User: An arginine stands among glutamates on a helix of my target, translation initiation factor IF-2 from Aurantimonadaceae, possibly just one domain of it. What does this site want from an antibody Fv?

Target: MAKGIDSAIDSVSERVEGICEFLHELDSGKPVDEQALKTAVHDCANVSQSMKSLKRVAERLESQRKPSK

Starting design: VH: QVQLQESGPGLVKPSETLSLTCTVSGYSISGRRLWGWIRQPPGKGLEWIGSIRYGVSADYNPSLKTRVTISVDTSKNQFSLKLSSVTAADTAVYYCARIQSLEGVDPDLITYIVDIWGQGTMVTVSS VL: QSALTQPPSASGSPGQSVTISCTGTSSDIGGGYDVSWYQQHPGKAPKLMIYETDFRASGVPDRFSGSKSGNTASLTVSGLQAEDEADYYCSSTDDSDNIVFGGGTKLTVL

The predicted pose of the binder on its target:
């Protein structure tokens, strides 16, 4: 079950790992694989969106844990 | 290049334990991806058996859960399947798999995909 | 006993379009879980074609497209070619974190 913020963070981390692997290949001087680039761009957009959604969930949970402060 | 290769006996007697190993090359098995087994009986469809992330307990298909164990051996960069008490219904091609978890628009909705498949190994359960 | 329902077969002539459906329940596709599609040629392992419902995997031609609405996902193959003749499986995740597959569709190119 994909429950709670920890599972979502793990999933986003997997997506970031893929982006980093692509960047490592570029840094090694290999020719740009255009389909790998498209995937990396897609993953970056999803990471950005997921981080915004996770921030909203974290803020809600924090307000529930600290209702008077 | 990441490659997955199944190995193990192709013939298993009824009531015994089916035991398979998947050797992973080009990627550390202790990385963030999940490792799984999927089977396909001859002429039939695909069935997920179970998955494991290194350092976390495995998840299993409820229909098989009482008979299945998946484990990881980091020193050999391998993971394994044990399926106990086999019958003819367990005859299938067995695939090992690398599985990625993906968050959706709703981050509570995690979907799993198989991004890399092994070549598959046929296991026949026969007297 | 597939968790997701697919037609057992589909066909089209070269250059035509074919759509393969994949119907689940409110506990998987209908609950908001994404869909992936796998192509399997005879004697070969499956290959990931589409994931996140509509995103093509690396190396997959743009004539393959995916969508979903409600409990049903669709794979559309346009500009059919002979090499598209294969079995196609949809997959999703349910609210118990099980990976579930459709029963498969045999696509024939006439």
């Amino acid at each position: 079950m994909a429950k709670g913020i920890d599972s979502a963070i793990d999933s986003v981390s997997e997506r970031v790992e893929g982006i980093c692997e692509f960047l490592h290949e570029l840094d090694s001087g290999k020719p740009v694989d255009e389909q790998a680039l498209k995937t990396a761009v897609h993953d970056c957009a999803n990471v950005s969106q997921s981080m915004k959604s996770l921030k909203r969930v974290a803020e809600r949970l924090e307000s529930q844990r600290k209702p008077s402060k | 290049q990441v490659q997955l290769q199944e190995s193990g006996p192709g013939l298993v007697k009824p009531s015994e334990t089916l035991s398979l190993t998947c050797t992973v090359s080009g990627y550390s098995i202790s990385g963030r991806r999940l490792w799984g087994w999927i089977r396909q009986p001859p002429g039939k469809g695909l069935e997920w058996i179970g998955s494991i992330r290194y350092g976390v307990s495995a998840d299993y298909n409820p229909s098989l859960k009482t008979r299945v164990t998946i484990s990881v051996d980091t020193s050999k960069n391998q993971f394994s399947l044990k399926l106990s008490s086999v019958t003819a219904a367990d005859t299938a091609v067995y695939y090992c798999a690398r599985i990625q978890s993906l968050e959706g628009v709703d981050p509570d909705l995690i979907t799993y995909i198989v991004d890399i498949w092994g070549q598959g190994t046929m296991v026949t359960v026969s007297s | 006993q597939s968790a997701l329902t697919q037609p057992p077969s589909a066909s089209g002539s070269p250059g035509q379009s074919v759509t393969i459906s994949c119907t689940g329940t409110s506990s998987d596709i209908g609950g908001g879980y994404d869909v992936s599609w796998y192509q399997q040629h005879p004697g070969k392992a499956p290959k990931l074609m589409i994931y996140e419902t509509d995103f093509r995997a690396s190396g997959v031609p743009d004539r393959f497209s995916g969508s979903k609405s409600g409990n049903t996902a669709s794979l559309t193959v346009s500009g059919l070619q002979a090499e598209d003749e294969a079995d196609y499986y949809c997959s999703s995740t349910d609210d118990s974190d099980n990976i579930v597959f459709g029963g498969g569709t045999k696509l024939t190119v006439l």

Expert: Every structure and outcome here is computed, not measured. HC and LC mark the binder's heavy and light chains, each numbered sequentially. In the starting model, that arginine, target R15, forms salt bridges with HC E103 in CDR-H3 and LC E52 in CDR-L2. Each round builds on the running best, and its replacements carry forward only if the prediction improves.

User: Tell me what HC S101Y, E103W and I110T do to affinity for the target.

Expert: They lower predicted affinity. In CDR-H3, HC S101 originally hydrogen-bonds to target E14, HC E103 pairs with target R15, and HC I110 rests on target A8. The variant has no reliable pose. Two large aromatics may crowd the loop, but that is an inference.

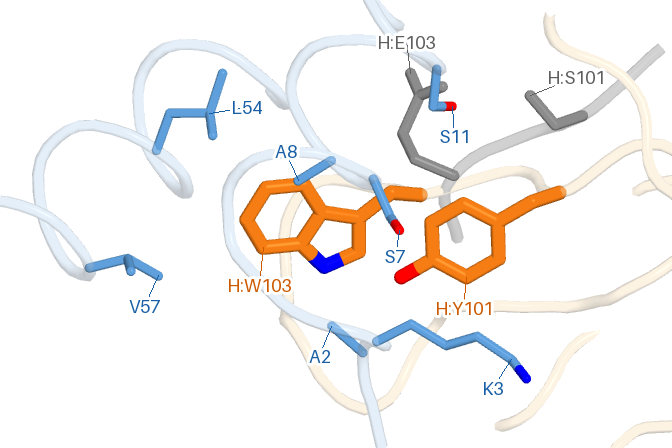
HC E103W and S101Y near target S7, A8 and S11, with old side chains gray, new ones orange and target residues blue. Throughout, dashed lines are the polar contacts of just the one model drawn; some don't hold up in repeat predictions, and the text doesn't count them.

User: I'm deciding whether to order HC R32K with E103L. Does it bind better or worse than the running best?

Expert: Far better, by prediction, and it becomes the running best. In CDR-H1, HC K32 keeps the arginine's contact with target S13 and adds E14 and E17. HC L103 gives up the salt bridge to target R15 and several hydrogen bonds, settling against target A8. That spot may prefer a nonpolar side chain, though either replacement could drive the gain.

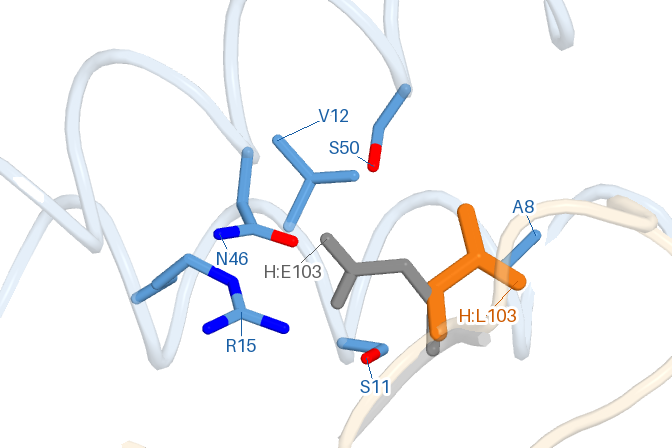
HC E103L beside target A8, S11 and R15.

User: True or false: HC I110F with LC F55I weakens binding.

Expert: True, predicted binding is far weaker. HC I110 lies against target K3 and S7, while LC F55 in CDR-L2 covers target T39 and H42. Both replacements stay hydrophobic, so shape may matter, but no dependable pose shows how.

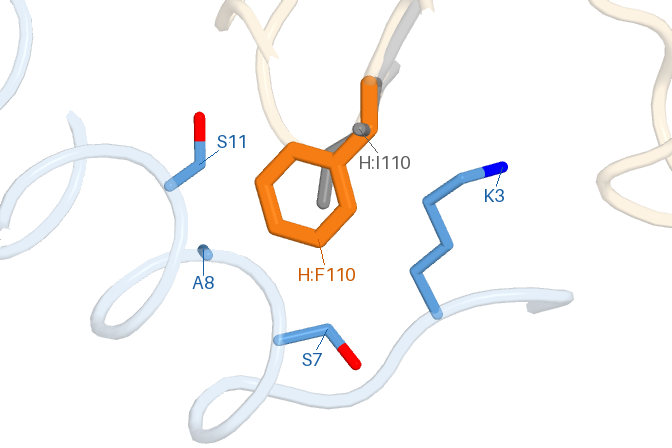
HC I110F, overlaid on the earlier pose, near target K3 and S7.

User: Do HC K32R and S101Y make the binder less effective?

Expert: Yes, far less, in the prediction. HC K32 contacts target S13, E14 and E17, and HC S101 hydrogen-bonds to target S11 and E14. The variant cannot be placed with confidence. Tyrosine may fit poorly where serine holds the backbone close, though the arginine could contribute.

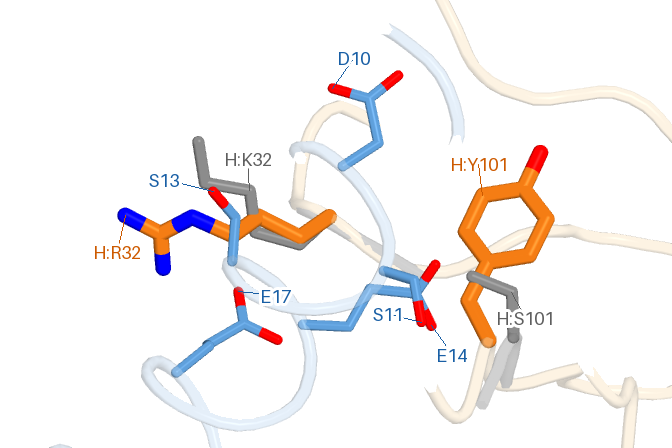
HC K32R and S101Y, overlaid on the earlier pose, near target S11, E14 and E17.

User: What do HC Y27I and LC S58A do to affinity?

Expert: They lower it in the model. In CDR-H1, HC I27 loses tyrosine's hydrogen bond to target E17 and only grazes E21. In CDR-L2, LC A58 meets target A36, where serine merely brushes Q35. Elsewhere HC K32 loses packing while salt bridges to target E21 appear, so the contacts don't clearly explain the drop.

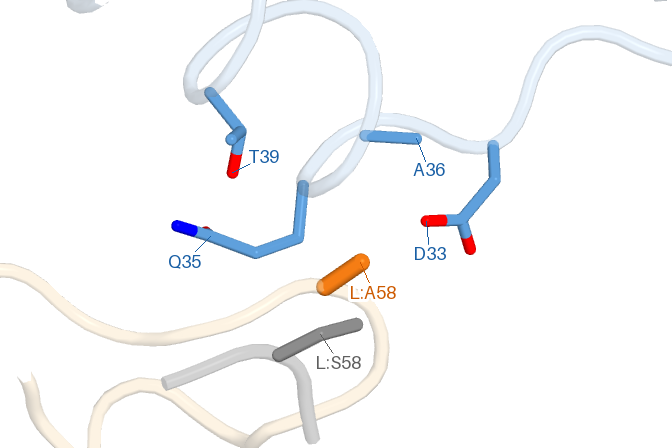
LC S58A beside target Q35 and A36.

User: Would HC S101Q with L102S bind better or worse than the running best?

Expert: Worse; predicted binding drops sharply, leaving no trustworthy pose. HC L102 only skims target S11 and R15, whereas the hydroxyl of HC S101 bonds to target E14. Losing that short bond may hurt, or the leucine may support the loop's shape.

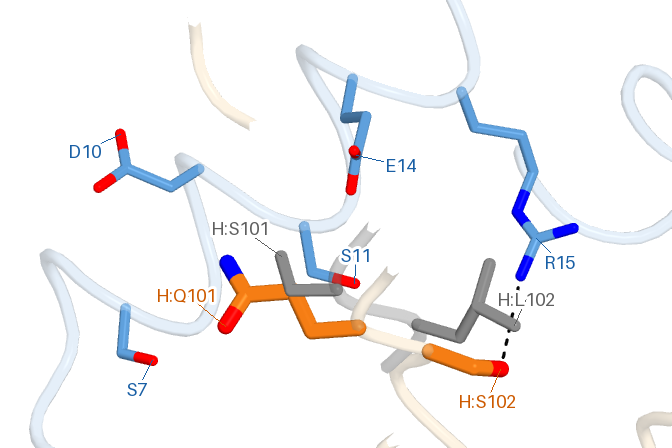
HC S101Q and L102S near target S11, E14 and R15.

User: True or false: HC R33D, L34E and D108Y make a weaker binder.

Expert: True, it is predicted to be much weaker, and its placement is uncertain. HC R33 forms a salt bridge with target E17, HC L34 grazes target E14, and HC D108 brushes target M1 and K3. Putting two acids in CDR-H1, facing those glutamates, plausibly causes repulsion.

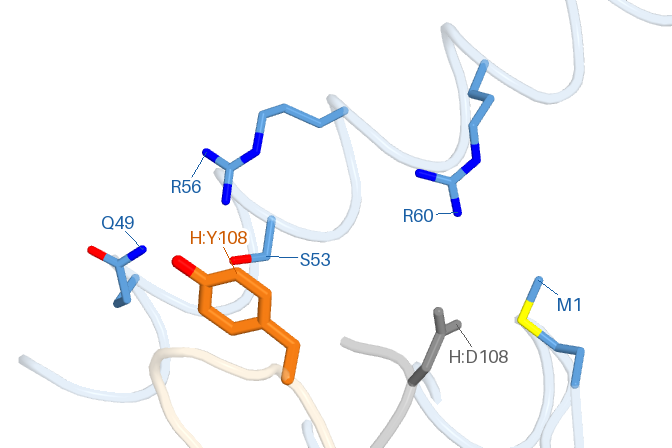
HC D108Y, overlaid on the earlier pose, with target M1, R56 and R60.

User: Do LC F55N and D95S render it less effective?

Expert: Yes, modelled binding falls. LC N55 loses the ring's packing against target T39 and H42 and finds no lasting partner. LC position 95, in CDR-L3, has no stable target contact either way, making the missing ring the likelier cause.

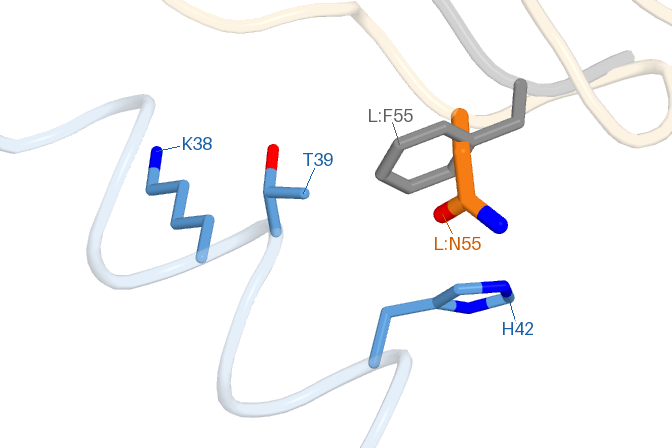
LC F55N beside target K38, T39 and H42.

User: Tell me what HC K32N and L103F do to affinity.

Expert: They raise predicted affinity, giving a new running best. Where leucine packs only against target A8, HC F103 reaches target A8, S11, V12, S50 and L54, and its backbone bonds to R15 and S50. HC N32 retains just the contact with target E14. The ring seems to fill space between helices, although its effect isn't isolated.

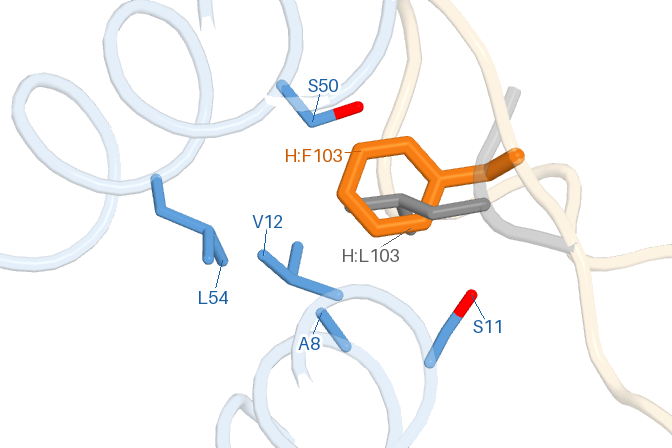
HC L103F among target A8, V12, S50 and L54.

User: I'm considering HC Y27T, G104V and V105D. Better or worse?

Expert: Better; computed binding improves, and this becomes the running best. HC V104 trades glycine's backbone bond to target S50 for one to S53 and adds packing against N46 and Q49. HC D105 hydrogen-bonds to target Q49, which valine only leans on. HC T27 lets go of target E17, while HC R33 and R98 gain salt bridges to target E21. The credit could lie with any of these changes.

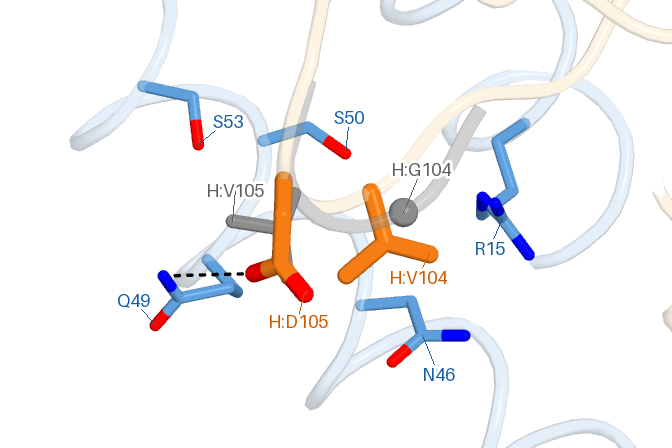
HC G104V and V105D near target N46, Q49 and S53.

User: True or false: HC Y112P with LC F55I weakens binding.

Expert: True, predicted binding is far weaker, with no credible pose. HC Y112 hardly reaches target K3, but proline could distort CDR-H3. Isoleucine also removes the flat ring that LC F55 lays across target K38, T39 and H42.

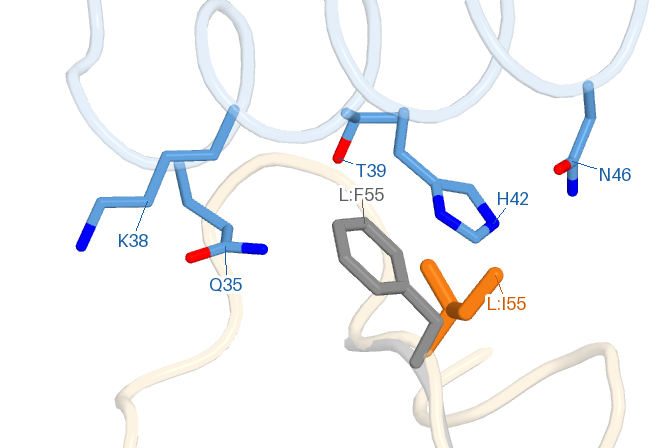
LC F55I, overlaid on the earlier pose, near target K38, T39 and H42.

User: Is the binder less effective with HC R98K and S101R?

Expert: Yes, it is expected to be. In CDR-H3, HC K98 loses the salt bridge to target E21 despite keeping its charge. HC R101 gains one to target D10 but loses serine's bonds to E14, and HC R53 stops pairing with that glutamate too. The new ion pair apparently doesn't repay those losses.

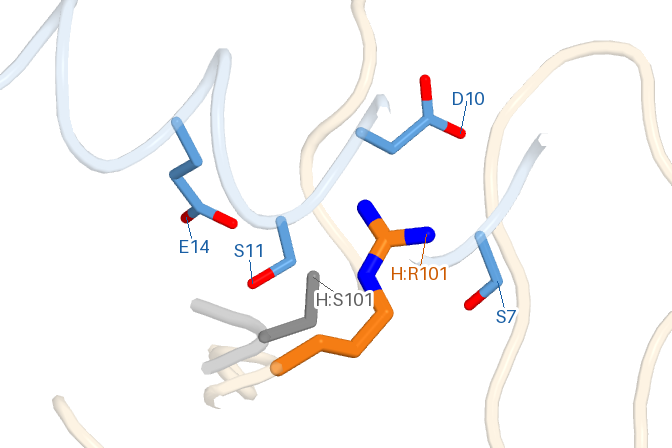
HC S101R beside target D10, S11 and E14.

User: What happens to affinity with HC L102N and F103Q?

Expert: Predicted affinity falls steeply. HC position 102 still only skims target S11 and R15. HC Q103 adds side-chain hydrogen bonds to target S50 and S53 but loses the ring's packing against S11 and V12. Polar bonds seem a poor substitute for nonpolar bulk here.

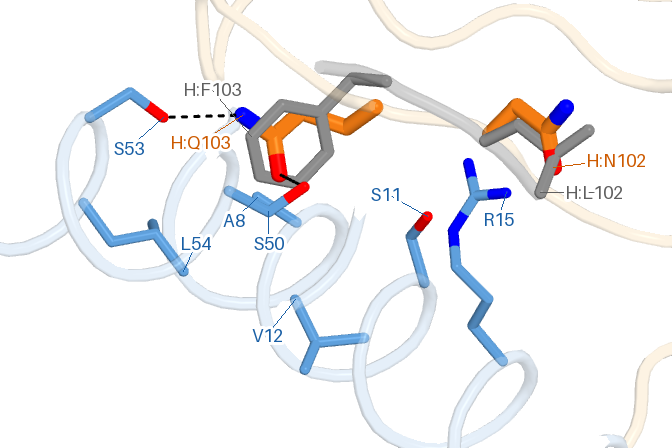
HC F103Q and L102N near target S11, V12, S50 and S53.

User: If I order HC Q100H with LC F55S, should I expect better or worse binding?

Expert: Worse; modelled binding drops. HC H100 hydrogen-bonds to target E14 and presses against E14 and R15, which glutamine scarcely reaches. LC S55 bonds to target H42 but gives up the ring's broad packing, a loss that probably outweighs the gains.

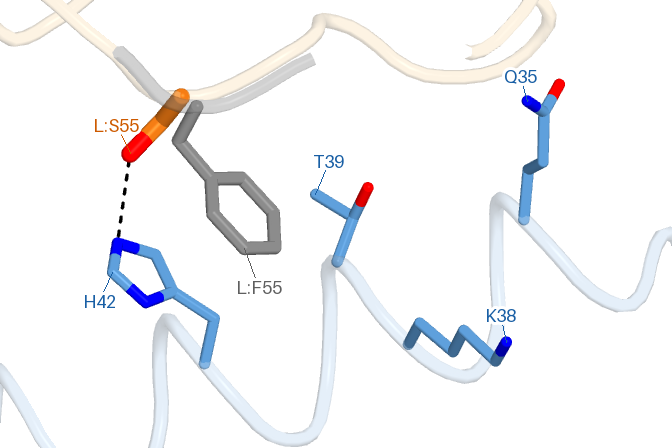
LC F55S near target K38, T39 and H42.

User: True or false: HC N32H and F103Y make it a weaker binder.

Expert: True, far weaker in the prediction. HC H32 exchanges a hydrogen bond to target D10 for contacts with S13 and E17. HC Y103 bonds to target S53 but loses packing against S11 and V12, while HC V104 loses target N46 and HC D105 its bond to target Q49. The added hydroxyl may shift the loop, though the histidine could share responsibility.

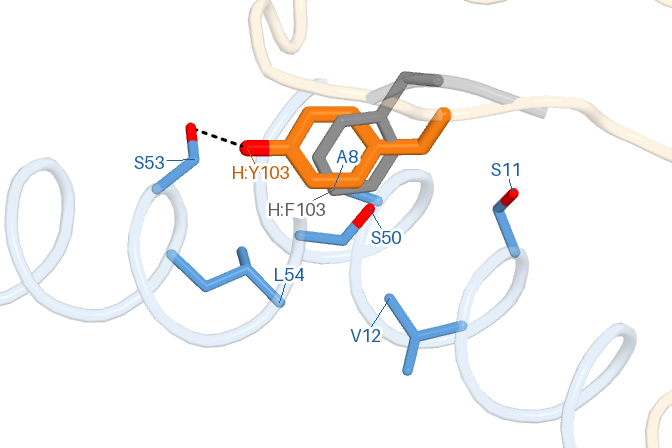
HC F103Y among target A8, V12, S50 and S53.

User: Do HC R98N and LC F55A make it less effective?

Expert: Yes, predicted binding is much poorer, and no convincing pose emerges. The replacements remove both the charge that pairs with target E21 and the ring covering target K38, T39 and H42, plausibly loosening both chains at once.

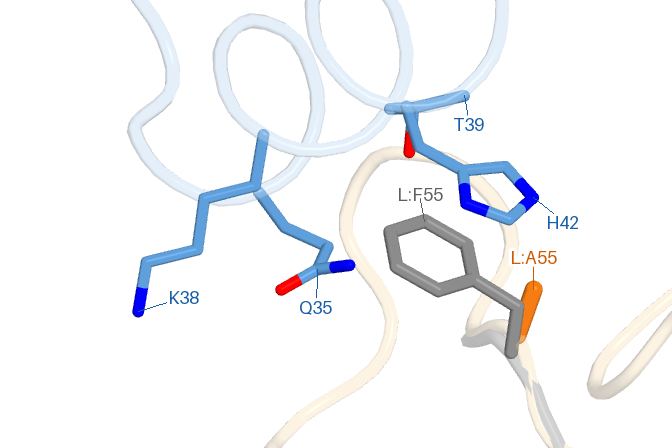
LC F55A, overlaid on the earlier pose, beside target K38, T39 and H42.

User: Tell me how LC E52D, F55S and D97S affect affinity.

Expert: They lower computed affinity. The shorter LC D52 keeps target R15 and N46 but loses the hydrogen bond to H42. LC S55 bonds to that histidine in place of ring packing, and LC S97 in CDR-L3 loses a salt bridge to target K3. Each loss could contribute.

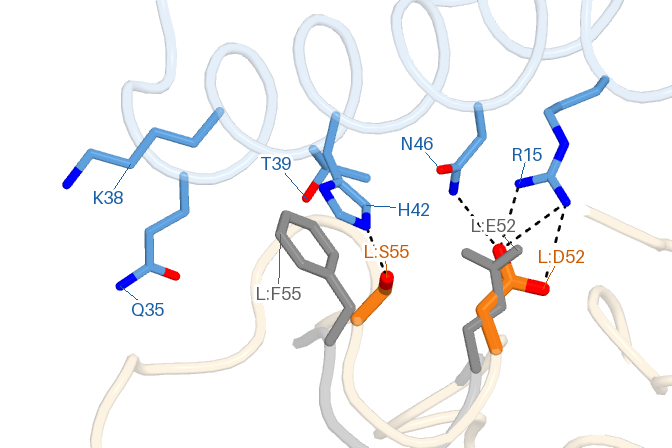
LC E52D and F55S near target R15, H42 and N46.

User: Does a variant with HC N32R, F103L and V104L bind better or worse than the running best?

Expert: Far worse, by prediction. HC R32 turns the hydrogen bond to target D10 into a salt bridge. However, HC L103 loses packing against target S11 and V12, and HC L104 against target N46 and Q49. Hydrophobicity alone seems insufficient without a matching shape.

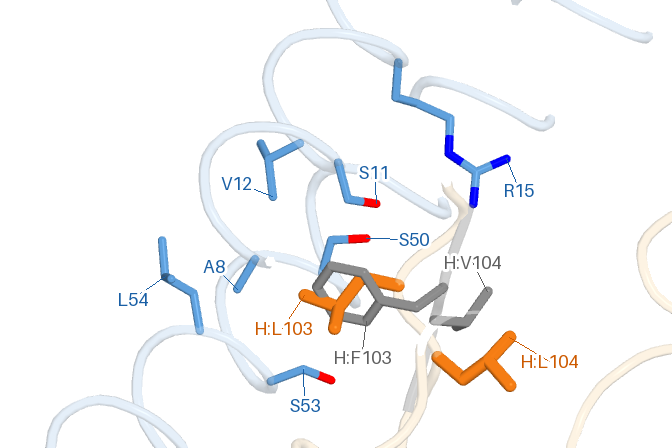
HC F103L and V104L near target A8, V12, S50 and S53.

User: Which design comes out best overall?

Expert: The one carrying HC Y27T, R32N, E103F, G104V and V105D, with LC unchanged. It is predicted to bind far better than the start, with a confidently modelled interface.

Final design: VH: QVQLQESGPGLVKPSETLSLTCTVSGTSISGNRLWGWIRQPPGKGLEWIGSIRYGVSADYNPSLKTRVTISVDTSKNQFSLKLSSVTAADTAVYYCARIQSLFVDDPDLITYIVDIWGQGTMVTVSS VL: QSALTQPPSASGSPGQSVTISCTGTSSDIGGGYDVSWYQQHPGKAPKLMIYETDFRASGVPDRFSGSKSGNTASLTVSGLQAEDEADYYCSSTDDSDNIVFGGGTKLTVL

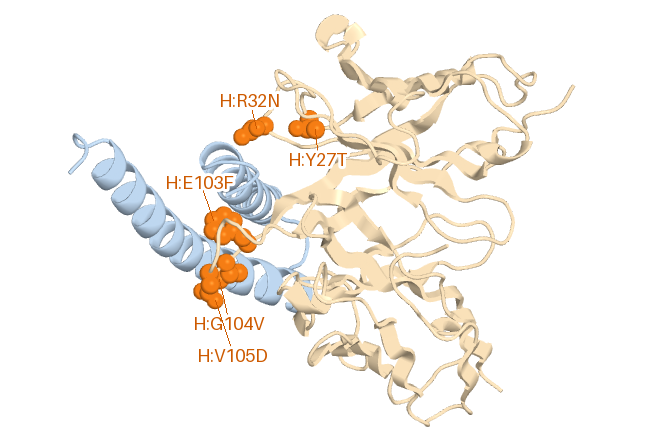
The whole final complex, with the target pale blue, the binder pale orange and side chains that differ from the start as orange spheres.

User: So what does this target want from a binder?

Expert: The predictions favor phenylalanine at HC 103, against target A8, S11, V12 and S50. Around it, they favor a small serine at HC 101 bonding to target E14, valine at HC 104 against target N46 and Q49, and aspartate at HC 105 bonding to that glutamine. HC R33, R53 and R98 complement the target's acidic stripe of D10, E14, E17 and E21. LC E52 pairs with target R15, LC D97 with target K3, and LC F55 covers target K38, T39 and H42.

Because replacements come in groups, these preferences remain inferences. The predictions argue against acids facing the acidic stripe, larger side chains at HC 101, polar groups at HC 103 and removing the ring at LC 55, even when a new hydrogen bond comes in exchange.